Minibinder mutants against a Rosoideae pectinesterase inhibitor domain

An aspartate flanked by a second aspartate and a tyrosine marked one side of the site on this target, a pectinesterase inhibitor domain-containing protein from Rosoideae. Beside it, a neighbouring helix presented a largely hydrophobic stripe. All structures and outcomes here reflect a computer model's assessment of the interface, and none was measured in a lab.

Target sequence: MADNLISQTCLKTPKPDVCVSSLESVPQSSNADIRGLALIMSDEVLKAKAQAARNIINELIKHSPSTQSLLACTDYYGIIIEFHIKKQAHDGITGVQPRKAAQQAMDDTVYLVNECNNGLGFSAGSPLTEMSTSVADIATITKAIVQILS

Starting binder: SLFELRKYEIRILARVVVRIVSSEDPKDKRMGIMNIRYIARRFGLEDELLEIVADELRKNGFPELAKKVEKVVRPVNAGEEFTDEDVEELLKLL

Modelled complex:
């Protein structure tokens, strides 16, 4: 049942089912080693989720008067995409920087997602709430995979 | 280096703080101060990093807040706590 690398790797994460479905959504995962799975989770899956969350925020701004909290969310997701994912986590996973850099980028991503949510005052089940939860979940999963790297 | 990456991130976060504390909404002002505490606790704001935060505040109309932030953060870097009382003192400047 959990005989392939994806399944075995994901069993070591806090949300194995989300981990498996996320990696299987990217065809390159079938040929990746554990470092490759961490890269896919960060560069492809997390980035797409963060971009989707930012797009939802941009639509909210476009169709209603913007609050400073909503505008801060756009900056938070910009940091997540441009610094945490594209630079800090990428470099930490590939060995350009220590592995701890990627782990920290994921923790900081969860923090910024939570700051955005706190400023906006979410109701359960909204599209932004669901996407932001997904971003936090994927960041937490990515951190767990990075922790497996020797 | 990881320190150079921190500098870029902290500058962006400092600009977010400026935007948030400029709001007339008291909840936003508190949120902005809470972000300063986060930056100090999570990243550390040793001299060079602290100057990034203070400079953004000074440049954008908050020179007294910048001065107080420096006064609060230096002891925190030496191991003291960034307390709720410190947050309230910073809020008085907004």
């Amino acid at each position: 049942m959990a005989d392939n690398l994806i399944s075995q790797t994901c069993l070591k994460t806090p949300k194995p089912d989300v981990c498996v479905s996320s990696l299987e959504s990217v065809p390159q995962s079938s040929n990746a080693d554990i470092r490759g799975l961490a890269l896919i989770m960060s560069d492809e899956v997390l980035k797409a989720k963060a971009q989707a969350a930012r797009n939802i925020i941009n639509e909210l701004i476009k169709h209603s008067p913007s609050t400073q909290s909503l505008l801060a969310c756009t900056d938070y997701y910009g940091i997540i995409i441009e610094f945490h994912i594209k630079k800090q986590a990428h470099d930490g996973i590939t060995g350009v920087q220590p592995r701890k850099a990627a782990q920290q980028a994921m923790d900081d991503t969860v923090y910024l997602v939570n700051e955005c949510n706190n400023g906006l005052g979410f109701s359960a089940g909204s599209p932004l709430t669901e996407m932001s939860t997904s971003v936090a979940d994927i960041a937490t999963i990515t951190k767990a995979i990075v922790q497996i790297l020797s | 280096s990881l320190f150079e990456l921190r500098k870029y991130e902290i500058r962006i976060l400092a600009r977010v703080v400026v935007r948030i504390v400029s709001s007339e909404d008291p909840k936003d002002k508190r949120m902005g101060i809470m972000n300063i505490r986060y930056i100090a606790r999570r990243f550390g704001l040793e001299d060079e990093l602290l100057e990034i935060v203070a400079d953004e505040l000074r440049k954008n109309g908050f020179p007294e807040l910048a001065k107080k932030v420096e006064k609060v953060v230096r002891p925190v870097n030496a191991g003291e706590e960034f307390t709720d009382e410190d947050v309230e003192e910073l809020l008085k400047l907004l």

The binder's first helix laid Ile12, Leu13, Val16 and Ile20 along the target's Ala72, Tyr76, Ile79 and Phe83. Its second helix brought Tyr38, Arg42 and Phe43 to the aspartate, Asp108, and its neighbours Asp107 and Tyr111. Each mutant was made from, and compared with, the best design so far, called the incumbent.

As a result of I20F and R42H together, predicted affinity increased greatly. On the first helix, Ile20 had touched only the target's Ala72, whereas Phe20 also covered Gln68 and Ser69. On the second, Arg42's salt bridges to target Asp107 and Asp108 gave way to a histidine that hydrogen-bonded to Asp108 and leaned on Tyr111. The binder's Leu13 also reached target Tyr76, while its Asp28 and Tyr38 lost hydrogen bonds. Better packing may have outweighed the polar losses, but neither mutation could be credited alone. Both were carried forward.

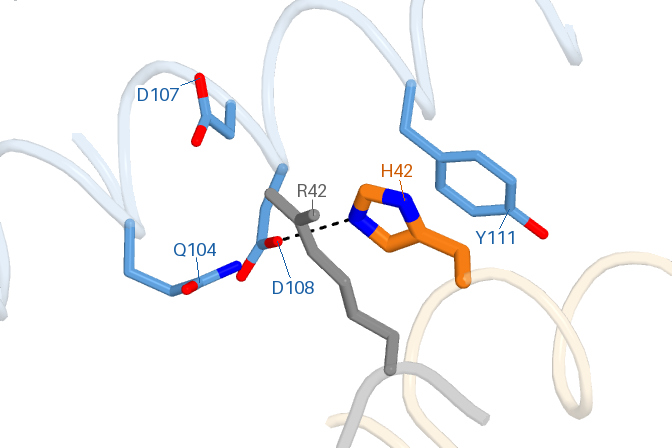
R42H beside target Asp107, Asp108 and Tyr111, with the old side chain gray, the new one orange and target residues blue. Dashes in these pictures mark polar contacts in a single prediction; the discussion ignores those that don't recur across predictions.

The F20N mutant was predicted to engage the target far less strongly than the incumbent did. Asn20 kept no stable hold on the target's Gln68, Ser69 or Ala72, and the binder's Leu13 lost touch with target Tyr76. The short, polar side chain probably could not span the patch that the ring had covered.

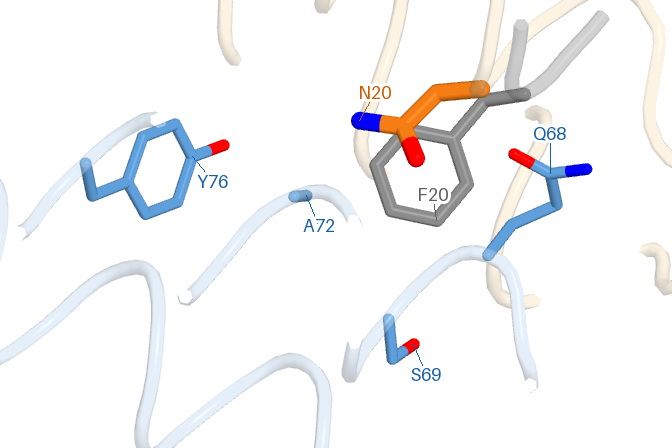
F20N with target Gln68, Ser69, Ala72 and Tyr76.

For F43V, modelled binding was lower. Phe43, on the second helix, had rested against the target's Asp108 and Tyr111, but valine only grazed Asp108. The position seemed to need the reach and flat face of a ring, and valine's branching also tends to suit helices poorly.

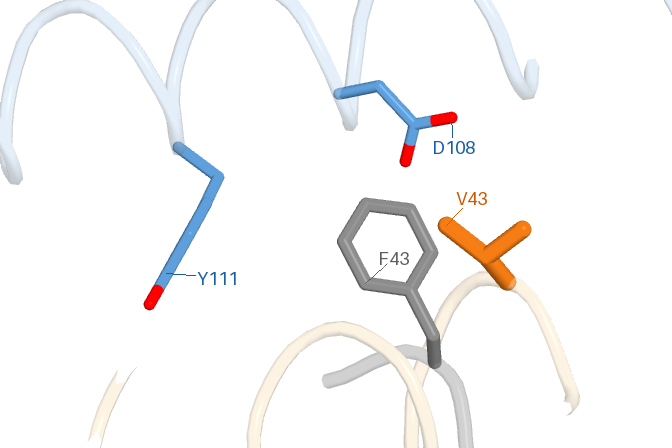
F43V with target Asp108 and Tyr111.

With L13R and Y38F, predicted affinity decreased sharply. Leu13 had sat against the target's Tyr76 and Ile79, and Tyr38 against its Tyr111 and Glu115. The mutant could not be placed reliably, so there were no new contacts to read. Forcing a charge into the hydrophobic stripe was a plausible cause, though the two mutations were not separated.

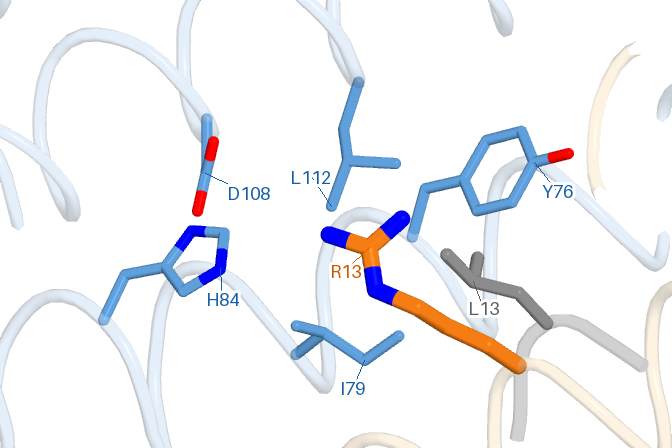
L13R with target Tyr76, Ile79, His84, Asp108 and Leu112.

The mutant carrying F20Y and H42F was computed to bind less strongly than the incumbent. Tyr20 kept the target's Gln68 and Ala72 but lost Ser69. Phe42 lay against target Asp108 and Tyr111, yet had no polar group to replace histidine's hydrogen bond to the aspartate. Either loss could have accounted for the decline.

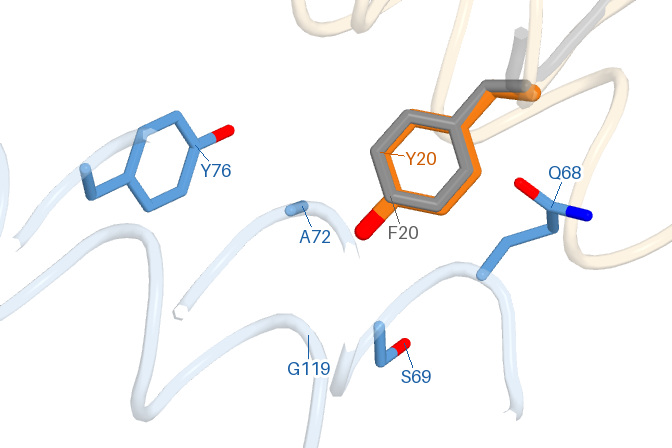
F20Y with target Gln68, Ser69, Ala72 and Tyr76.

For F20V with Y38R, predicted binding was much lower. The model found no dependable arrangement of the two chains. Valine was probably too short to replace Phe20 on the target's Gln68, Ser69 and Ala72, and arginine put a long, charged chain where Tyr38 had met target Tyr111 and Glu115. Their separate effects remained unknown.

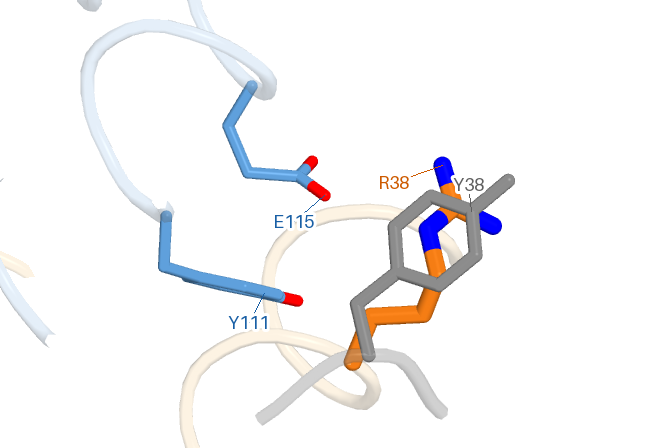
Y38R with target Tyr111 and Glu115.

As a result of H42D, computed affinity decreased. Asp42 still touched the target's Tyr111, but the hydrogen bond to Asp108 was gone. A carboxylate beside target Asp107 and Asp108 would be expected to repel them, whereas histidine could donate a hydrogen bond to this acidic patch.

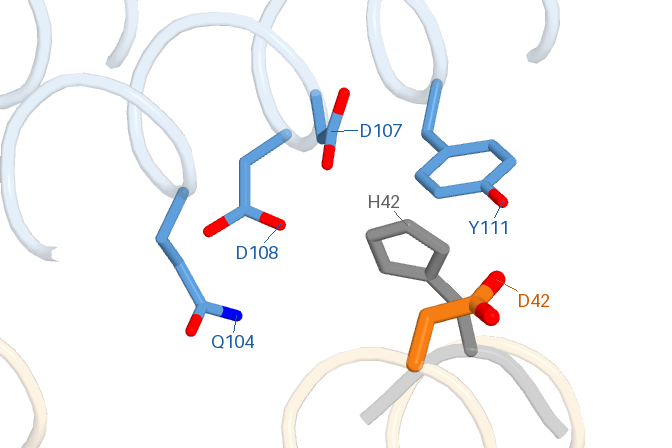
H42D with target Gln104, Asp107, Asp108 and Tyr111.

The I12V mutant engaged the target less strongly in the model than the incumbent did. Ile12, midway along the first helix, had bridged the target's Ile79 and Phe83. Valine, one carbon smaller, reached only Ile79, suggesting that the extra length helped fill the space over the hydrophobic stripe.

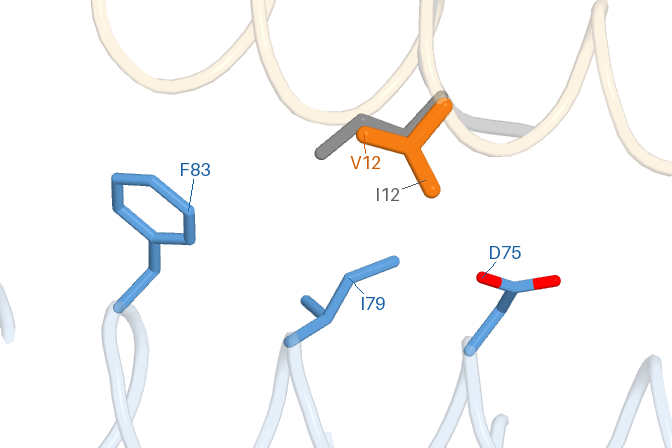
I12V with target Asp75, Ile79 and Phe83.

For Y38G, predicted binding was higher, and this mutant became the incumbent. The tyrosine on the second helix had lain against the target's Tyr111 and Glu115. With that side chain gone, the backbone of Gly38 formed a hydrogen bond to Tyr111, although the binder's Ile12 slipped off target Phe83. Glycine usually costs a helix some stability, but here it may have cleared room for the target's tyrosine to approach the main chain.

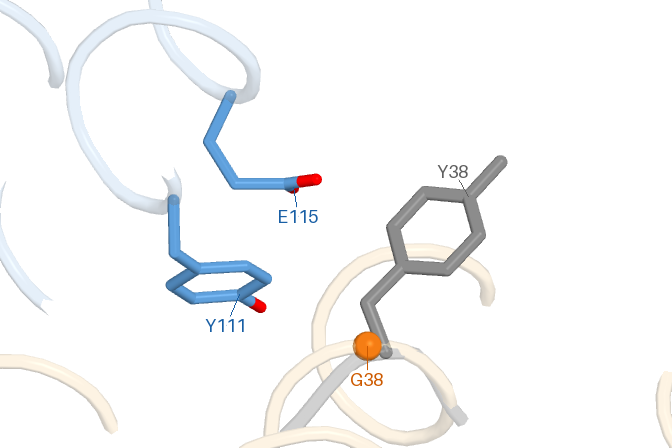
Y38G with target Tyr111 and Glu115.

With L2Y and L13F, expected affinity fell. At the start of the first helix, Leu2 had touched the target's Gln97 and Ala101; Tyr2 exchanged Ala101 for Gln88 and hydrogen-bonded to Asp91. Phe13 kept leucine's partners, target Tyr76 and Ile79, and added Leu112. These contacts did not explain the decline, a reminder that touching more of the target need not help.

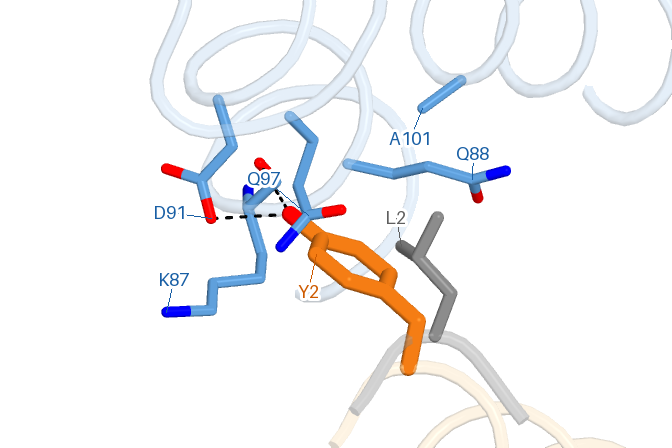
L2Y with target Gln88, Asp91, Gln97 and Ala101.

The N35W mutant was predicted to hold the target less strongly than the incumbent did. Asn35, on the second helix, had hydrogen-bonded to the target's Tyr76. Tryptophan kept such a bond and spread over Tyr76, Tyr111, Leu112 and Glu115, while the binder's Met31 lost contact with target Gly119. The bulky ring may have propped the helix away from the surface.

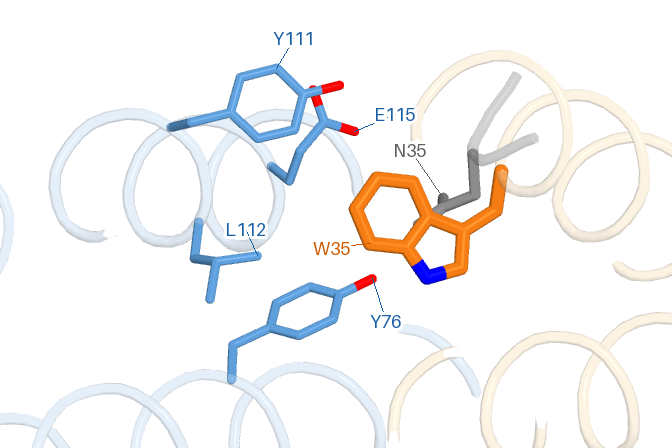
N35W with target Tyr76, Tyr111, Leu112 and Glu115.

For Y8E, computed binding was higher, and the mutation joined I20F, R42H and Y38G in the incumbent. Glu8, on the first helix, lay against the target's Phe83 as the tyrosine had, and the binder's Ile12 regained its contact with that ring. No new salt bridge appeared, so the benefit may have come from a slimmer side chain letting Phe83 settle against Ile12.

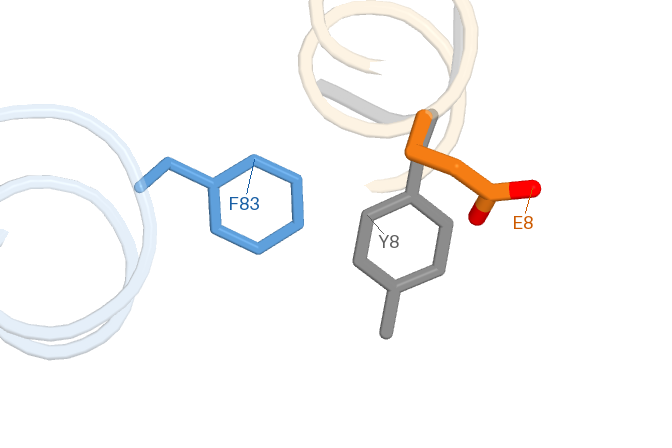
Y8E with target Phe83.

As a result of L13I and F20Y, predicted affinity dropped steeply. Leu13 had by now been nestled among the target's Tyr76, Ile79 and Leu112, but isoleucine kept only Ile79. The whole binder shifted, taking Tyr20 from the Gln68 patch to target Asp108 and breaking the bond between binder Gly38 and target Tyr111. Either mutation, or both, could have unseated it.

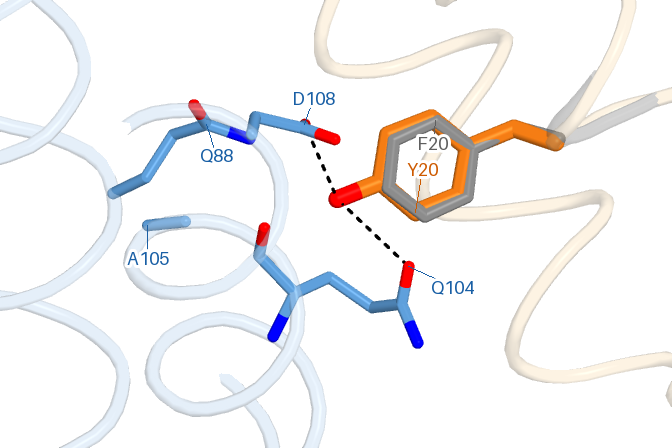
F20Y with target Gln88, Gln104, Ala105 and Asp108, the old binder laid onto the new pose.

The E9L mutant was modelled as engaging the target less strongly than the incumbent. Glu9, on the first helix, had touched the target's Ile79, Phe83 and His84 and hydrogen-bonded to the histidine, despite lying near the like charge of Asp108. Leucine touched just Ile79 and Asp108, and the binder's Leu2, Leu5 and Glu8 all lost contacts. The bond to His84 apparently mattered more than relief from the repulsion.

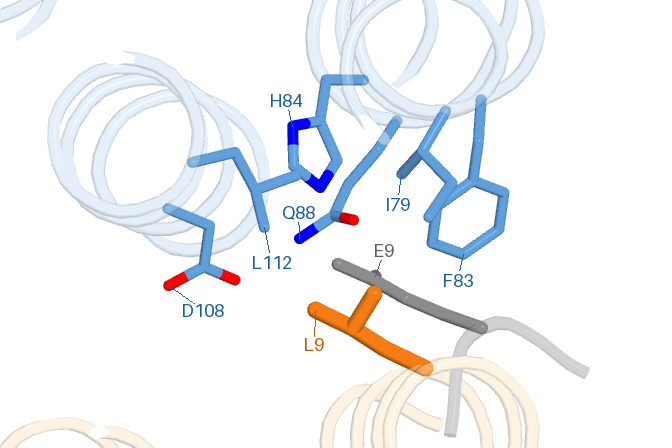
E9L with target Ile79, Phe83, His84 and Asp108.

For R19E, predicted binding was about steady, and the incumbent stayed. Arg19, late in the first helix, had formed a salt bridge with the target's Asp75, while glutamate merely brushed Gln68. The bridge seemed to contribute little, as is common when water competes for a charged pair.

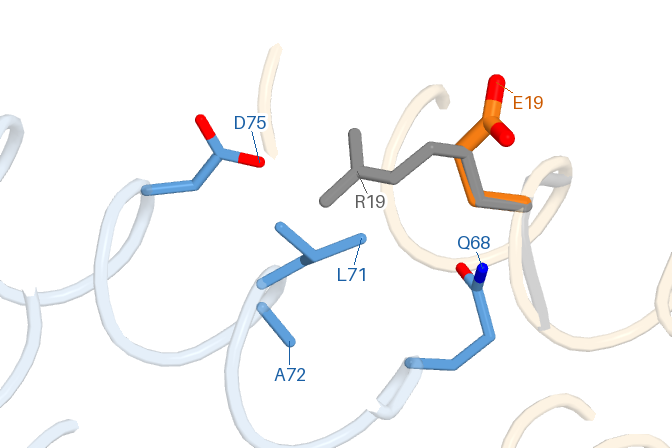
R19E with target Gln68, Leu71, Ala72 and Asp75.

With H42W, computed affinity decreased greatly. His42 had fitted against the target's Asp107, Asp108 and Tyr111 while hydrogen-bonding to Asp108, and the mutant yielded no trustworthy placement. Tryptophan can also donate a hydrogen bond, so its size was the likelier problem.

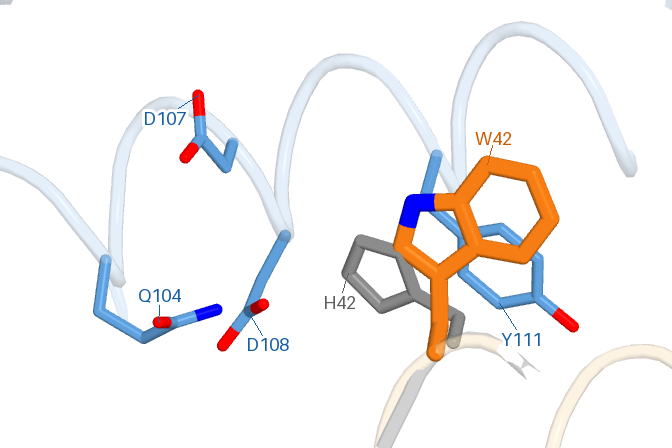
H42W with target Asp107, Asp108 and Tyr111, the mutant laid onto the earlier design's pose.

The mutant combining F20K and M34E was predicted to engage the target about as strongly as the incumbent did, and was not kept. Lys20 retained the target's Gln68 but not Ser69 or Ala72. Position 34, on the second helix, made no lasting contact before or after, though the binder's Asn35 switched its hydrogen bond from target Tyr76 to Glu115. Lysine's long chain may have partly replaced the ring where asparagine could not, or M34E may have offset a loss.

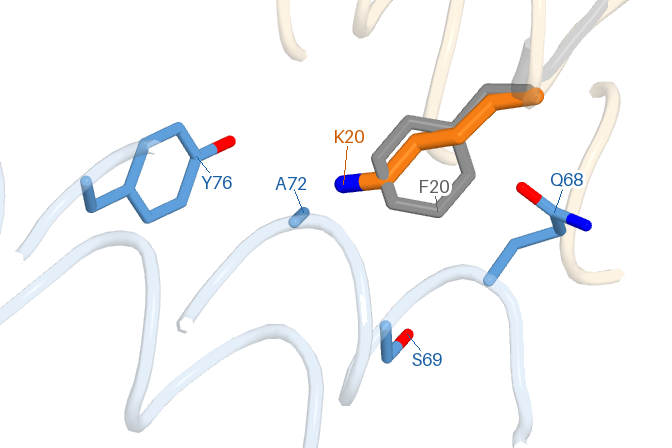
F20K with target Gln68, Ser69, Ala72 and Tyr76.

For F43Y, modelled binding was essentially steady, so Phe43 remained. Tyrosine met the target's Asp108 and Tyr111 just as phenylalanine had, and its hydroxyl gained no hydrogen bond to the target. Together with F43V, this suggested that the ring itself was the useful part.

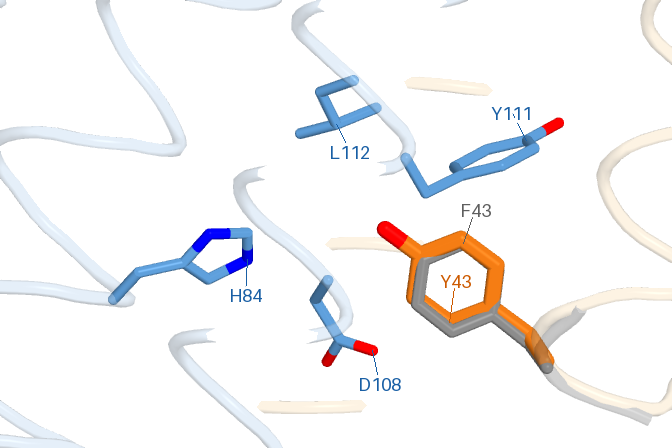
F43Y with target His84, Asp108, Tyr111 and Leu112.

The best design overall carried Y8E, I20F, Y38G and R42H. It was predicted to bind far better than the starting binder, with a confidently modelled interface.

Final binder: SLFELRKEEIRILARVVVRFVSSEDPKDKRMGIMNIRGIARHFGLEDELLEIVADELRKNGFPELAKKVEKVVRPVNAGEEFTDEDVEELLKLL

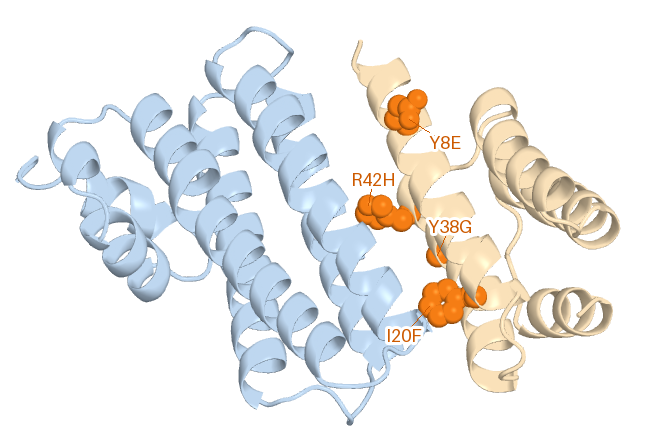
The whole final complex, with the target pale blue, the binder pale orange and side chains that differ from the start as orange spheres.

Along the binder's first helix, the predictions favored closely fitted hydrophobic side chains: Ile12 over the target's Ile79 and Phe83, and Leu13 among its Tyr76, Ile79 and Leu112. Valine fell short at 12, and every mutant replacing Leu13 fared worse, though each carried a second mutation. They also favored glutamate at 9 to bond with target His84, and glutamate over tyrosine at 8. Position 20 appeared to need enough reach for the target's Gln68 patch: phenylalanine served, lysine was tolerated alongside M34E, and tyrosine appeared only in double mutants that lost ground. The salt bridge from Arg19 seemed dispensable.

On the second helix, facing the target's Asp108 and Tyr111, the predictions favored glycine at 38, a compact hydrogen-bonding histidine at 42 and an aromatic ring at 43. They weighed against asparagine at 20, aspartate at 42, valine at 43, and the bulk of tryptophan at either 35 or 42.